Student: A tryptophan sits in a loop at this site on a SnoaL-like domain-containing protein from Lactobacillaceae. Here is that target: MSNGTDMALISELVARERLFRARHNPEIRDCYYADATVATSWQQGPLSTFIGAESKEVDPRFVIVGSVSTPVVHLNGDKAYVELPTTTHMRMMVNGTLAELESYRRLIYRVERRDTKWKISRLTSINESDNLRPVIVGQDLHVIPQDFNGLRSSYQFLAYVRQAAGGQISQDLLGTDRPEEVERLYKETNAWLRAGV

The starting nanobody, numbered sequentially along its chain, is: QVQLVETGGGLVQPGGSLKLSCAASGSSISGYIVGWYRQAPGKQRELVATMSSDGVTYSEDSVKGRFTISRDNAKNTVYLQMNSLKPEDTAVYYCNANEGEEFLPDYWGQGTQVTVSS

Here is the predicted structure of the unmutated complex.
Amino acid sequence: MSNGTDMALISELVARERLFRARHNPEIRDCYYADATVATSWQQGPLSTFIGAESKEVDPRFVIVGSVSTPVVHLNGDKAYVELPTTTHMRMMVNGTLAELESYRRLIYRVERRDTKWKISRLTSINESDNLRPVIVGQDLHVIPQDFNGLRSSYQFLAYVRQAAGGQISQDLLGTDRPEEVERLYKETNAWLRAGV
Amino acid sequence: QVQLVETGGGLVQPGGSLKLSCAASGSSISGYIVGWYRQAPGKQRELVATMSSDGVTYSEDSVKGRFTISRDNAKNTVYLQMNSLKPEDTAVYYCNANEGEEFLPDYWGQGTQVTVSS
């Protein structure tokens, strides 16, 4: 019989991680094992590249708001993986207009119980779709359609705004517009889950 | 809004030491995750060390015990003390600062060359 207590703890863990991130709560570090790894839109590697800026001041015009859906937990003993559908809303200036980027993603958490507590050992982000619109209805948000040539449809607006701000984002990130890469992640994750203790 | 400029690279003999500096301008980096990366010719850029805004450090195994990241928030500057240098440490070293936000860009310097050879 699957342990309903463990599934509840795991579901709460990933929700707490998302809330702590959105609120810049430094307790987010306690959600992860120290050796955890991440593979997100711009953070690839050890946990230390992803967590540790929680004291930065936030401009209230650019607050990031996140929503999560009900997690799907795949439990096996002291291992589980979680599929967590998420939506992130963030505001930024785009060509002189305050715009809102809405990003739909599916987060894949690997979680482990190494002693008595469940913690995250790996976070992987799968991009699904996004959009960009002016915050004030009726304001012009000028983009040139040719600026989207070569951008991935699963995160094209994120890529656009990141590049417009002088940053870079890989065009090889996981996204549902390349389903065979997503299938490979699931095969690897399921193999990891079933590899036993 | 943050500009990073690395200095302190150069030619050094094996076993020697160098201290790299990364001066930040435009905004304070005191609340940022800061880090050093390196890229050897023909290889991908790799992480060397990071420091959180509250001082927690991480170093890759290949440099642990030899390299120390530090920062001086009053000078808006990040450092990498490199001791016991080896030929395999030869690379362009890049400073990085990131805001800890999944969707915001991180910032990179243009790099400084470190060459370890006799």

What surrounds the tryptophan?

Tutor: Besides W42, the target offers greasy M90 and M92, a loop from I51 to K56, and several arginines. Every structure and binding effect we discuss comes from computation rather than experiment.

Student: What does T50N do in the nanobody's CDR2?

Tutor: It ranks higher and becomes the incumbent. Threonine already hydrogen bonds to the target's S48. Asparagine keeps that bond, packs against the serine and also bonds to its backbone, probably because the amide reaches farther.

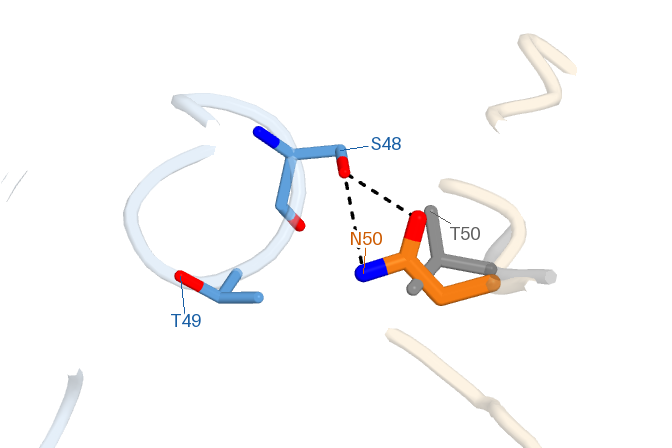
T50N beside target S48 and T49, with the old side chain gray, the new one orange and target residues blue. Dashes in these pictures mark polar contacts in a single prediction; the text follows the consensus of the predictions, so the two can differ.

Student: How about N50D with F103D in CDR3?

Tutor: Binding is predicted to be far worse, with no reliable pose. Aspartate lacks the side-chain hydrogen bond donor of N50, and puts a charge where F103 lies against the target's M90 and L158. Either could be costly.

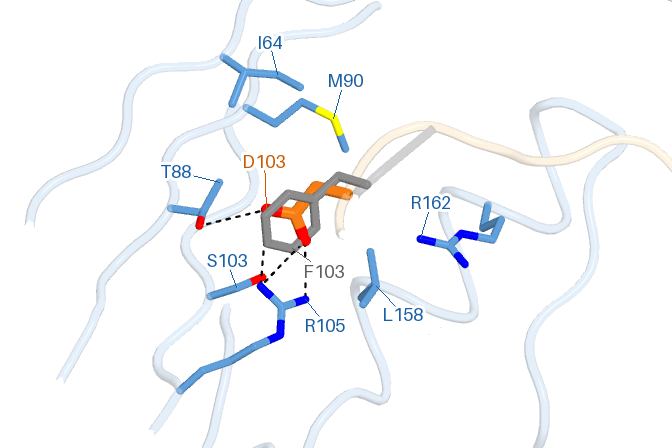
F103D near target T88, M90 and L158.

Student: And Y32D in CDR1?

Tutor: This is expected to be a stronger binder, and we keep it. Tyrosine only grazes the target's K56, whereas aspartate forms a salt bridge with it. The nanobody's S28 backbone also bonds to that lysine, while its E99 loses a salt bridge there.

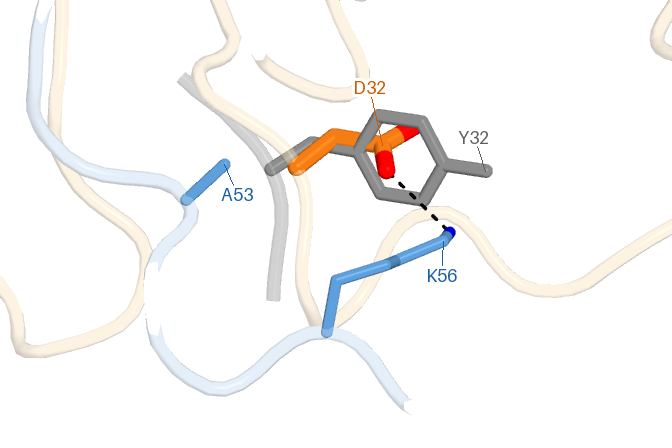
Y32D with target A53 and K56.

Student: What comes of Y58V in CDR2 plus G100K in CDR3?

Tutor: The pair ranks far lower and has no convincing pose. Y58 rests on the target's P46 and S48, and the G100 backbone bonds to its R21. Valine may be too short, or lysine too bulky and positive for this spot.

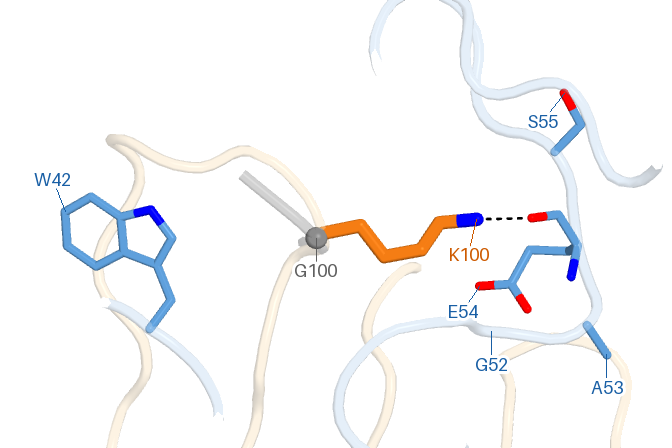
G100K near target W42, A53 and E54.

Student: Suppose the round is Y58F with P105N in CDR3?

Tutor: Predicted binding is worse. Phenylalanine preserves the packing on the target's P46 and S48, but asparagine gives up proline's contact with A165 and just brushes R162. That points toward losing the proline, though neither replacement is tested alone.

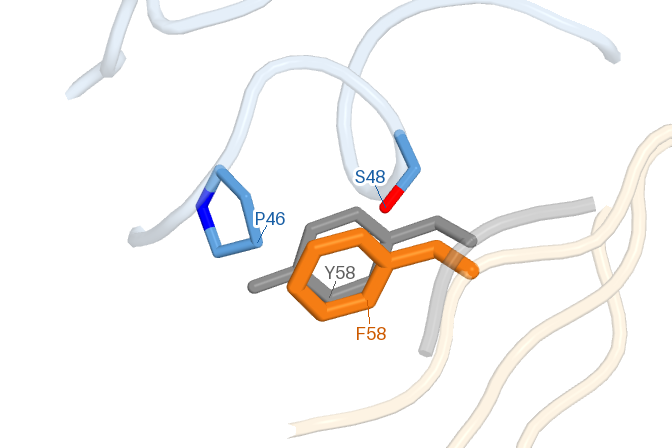
Y58F against target P46 and S48.

Student: What about E101V and E102V in CDR3?

Tutor: The ranking is about level, so the incumbent stays. Position 101 loses a hydrogen bond to the target's H24. Position 102 trades a bond to S41 and a salt bridge with R105 for packing on M90 and L158. Greasy contacts may offset the lost polar ones.

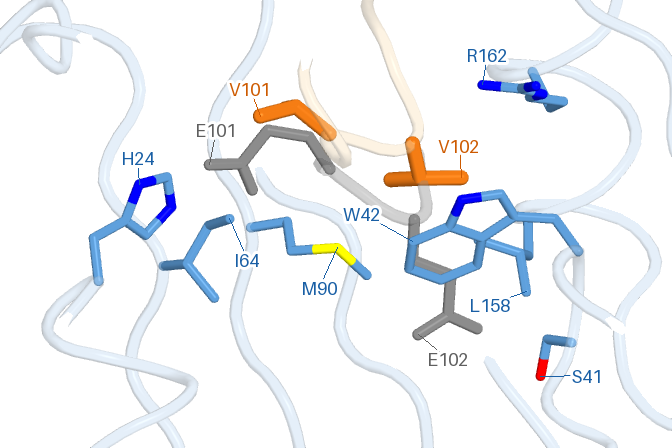
E102V and E101V among target H24, W42, M90 and L158.

Student: And S52F in CDR2 together with P105N?

Tutor: We expect a far weaker binder, and no dependable pose emerges. The nanobody's small S52 lies against the target's G52, where a ring may not fit. P105N also appears in the earlier, milder loss, which casts suspicion on phenylalanine without isolating it.

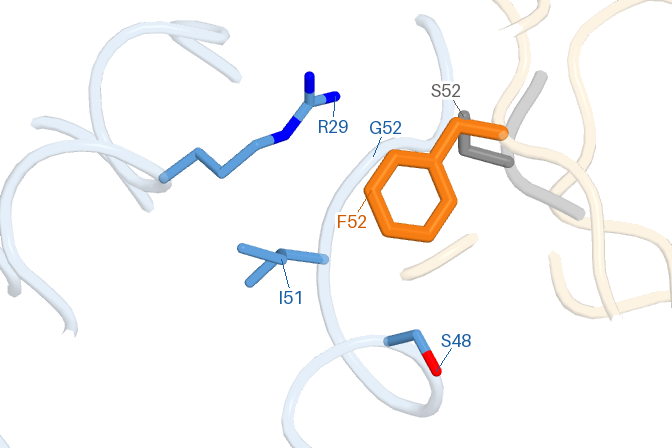
S52F near target S48, I51 and G52.

Student: How does D32Y fare with L104M in CDR3?

Tutor: It ranks lower. Restoring tyrosine removes the salt bridge to the target's K56, and the bond from the nanobody's S28 goes too. Methionine loses leucine's packing on target M90. Undoing an earlier gain plausibly explains part of the drop.

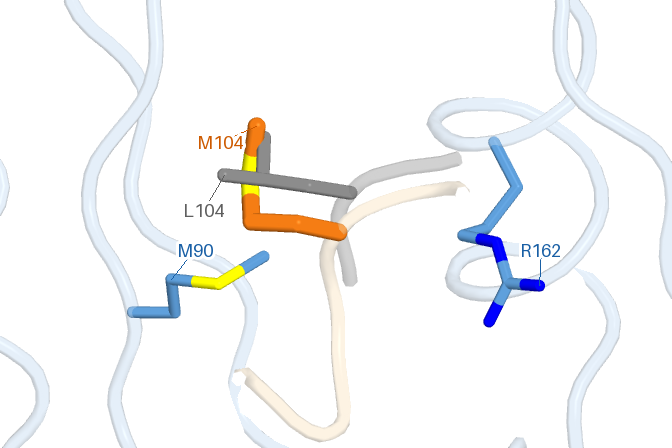
L104M with target M90 and R162.

Student: What does F103L do alone?

Tutor: Predicted binding is essentially unchanged, and the incumbent holds. Phenylalanine covers the target's T88, M90, L101, S103 and L158, while leucine settles on M90 and M92. This patch apparently accepts a nonpolar side chain without a ring.

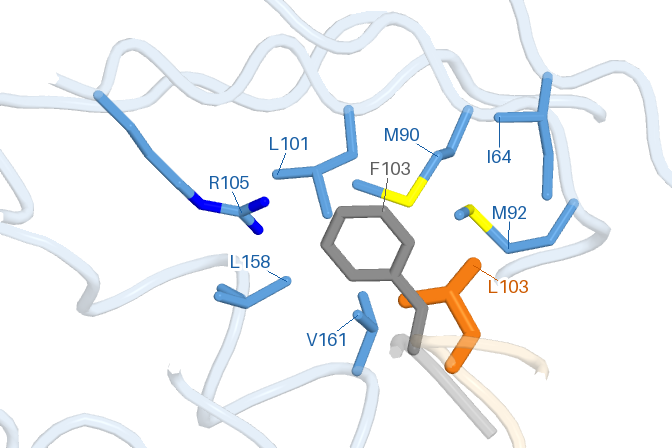
F103L near target M90, M92 and L158.

Student: What happens with N98T and E102L, both in CDR3?

Tutor: The design is predicted to bind worse. Threonine loses asparagine's light touches on the target's W42, Q43 and T49. Leucine gains greasy contacts with M90, L158 and V161 but drops the R105 salt bridge, and the nanobody's D32 loses its bridge to K56. Since the earlier pair tolerates valine at 102, N98T may be the larger problem.

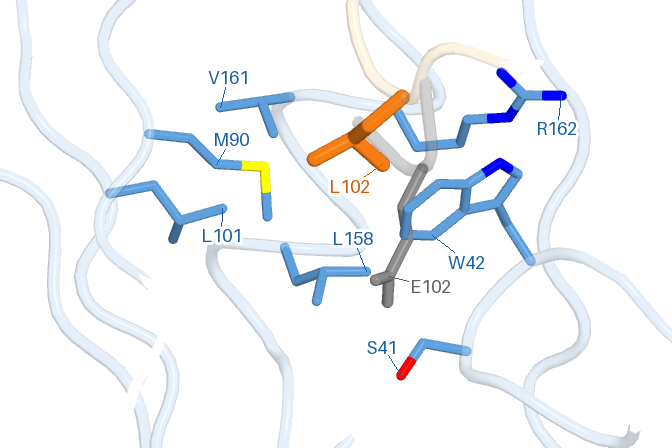
E102L among target W42, M90, L158 and V161.

Student: And E101N combined with F103L?

Tutor: That ranks higher and takes over as incumbent. Leucine again packs on the target's M90 and M92. Asparagine gives up glutamate's bond to H24 and only skims W42 and I64. F103L alone is neutral, so E101N seems to make the difference, at least alongside leucine, although the contacts don't show why.

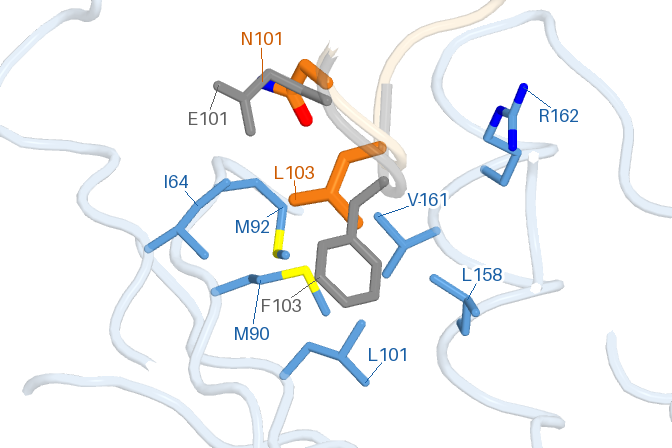
F103L and E101N near target I64, M90 and M92.

Student: What follows from V56E in CDR2 and E99D in CDR3?

Tutor: Expected binding is much weaker. Valine packs on the target's R29, but glutamate finds no lasting contact despite its complementary charge. Aspartate at 99 still touches target K56, though the nanobody's S28 loses its bond there. Lost valine packing may contribute, but the two effects can't be separated.

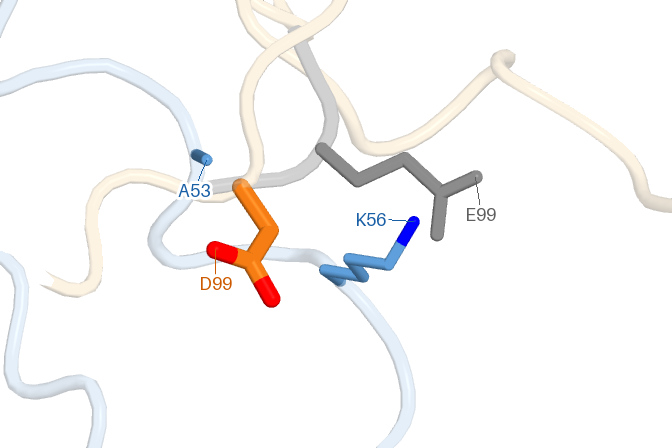
E99D beside target A53 and K56.

Student: How about N98A by itself?

Tutor: It ranks below the incumbent. Of asparagine's faint contacts with the target's W42, Q43, T49 and A53, alanine retains only the last. The nanobody's S53 also loses its bond to target S55, and its E102 switches from R105 to R21. Perhaps N98 holds the neighboring loops in position.

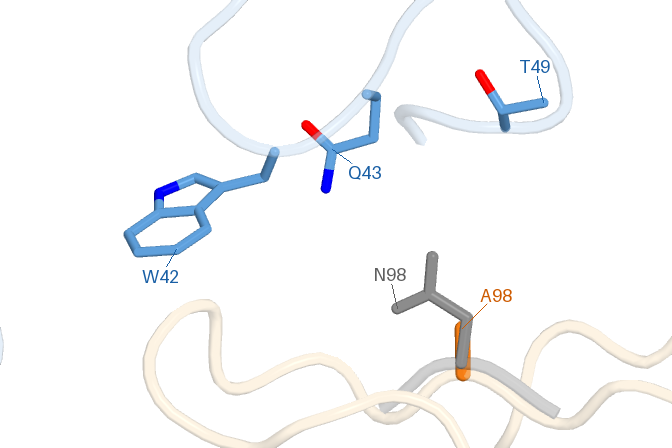
N98A near target W42, Q43 and T49.

Student: And D32A?

Tutor: The prediction barely moves, so aspartate stays. Alanine loses the salt bridge to the target's K56 and merely grazes A53. The bridge is therefore dispensable here, and the earlier gain from Y32D may owe more to removing tyrosine.

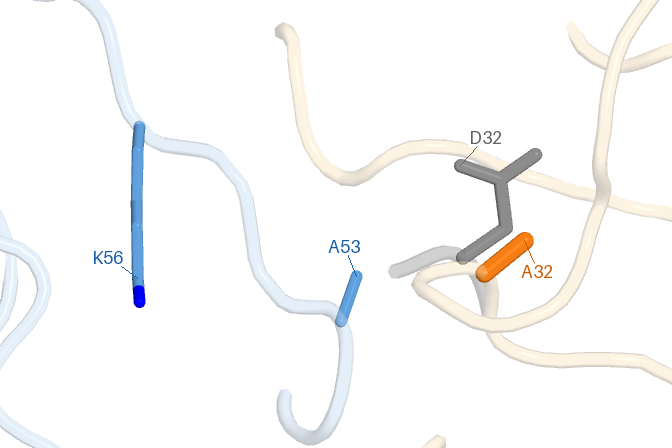
D32A with target A53 and K56.

Student: What about S52P with D106E in CDR3?

Tutor: This is expected to be a weaker binder. Proline adds packing on the target's S48, but the nanobody's Y58 loses that contact and its S53 loses the bond to S55. Glutamate, like aspartate before it, hardly reaches the target around Q43. Proline may distort CDR2, though the pairing leaves that uncertain.

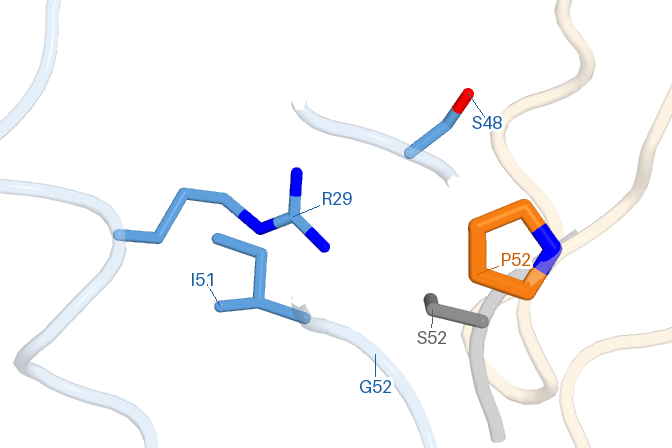
S52P near target S48, I51 and G52.

Student: Which design is best overall?

Tutor: The one carrying Y32D, T50N, E101N and F103L, which ranks far above the start and has a confidently predicted interface: QVQLVETGGGLVQPGGSLKLSCAASGSSISGDIVGWYRQAPGKQRELVANMSSDGVTYSEDSVKGRFTISRDNAKNTVYLQMNSLKPEDTAVYYCNANEGNELLPDYWGQGTQVTVSS

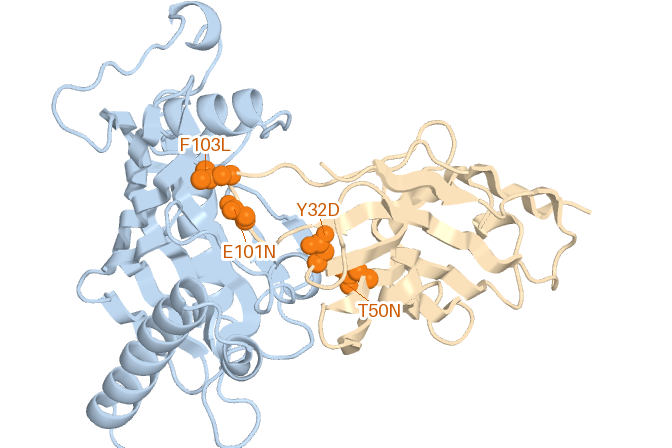
The final complex, with the target pale blue, the nanobody pale orange and side chains that differ from the start as orange spheres.

Student: So what does this target want from a binder?

Tutor: In CDR2, the predictions favor asparagine at 50 to bond with the target's S48, a small serine at 52 against G52, valine at 56 on R29, and an aromatic ring at 58 over P46. In CDR1, they favor aspartate or alanine at 32, near the target's K56.

In CDR3, they favor asparagine at 98 and 101, and leucine or phenylalanine at 103 on the target's M90. The nanobody's E102 spans target W42, R105 and R162, though a valine there can be tolerated, and its P105 rests by A165.

The clearest things to avoid are tyrosine at 32 and alanine at 98. On the evidence of paired replacements only, the predictions also discourage charge at 50, 56, 100 or 103, a ring at 52, and losing the proline at 105.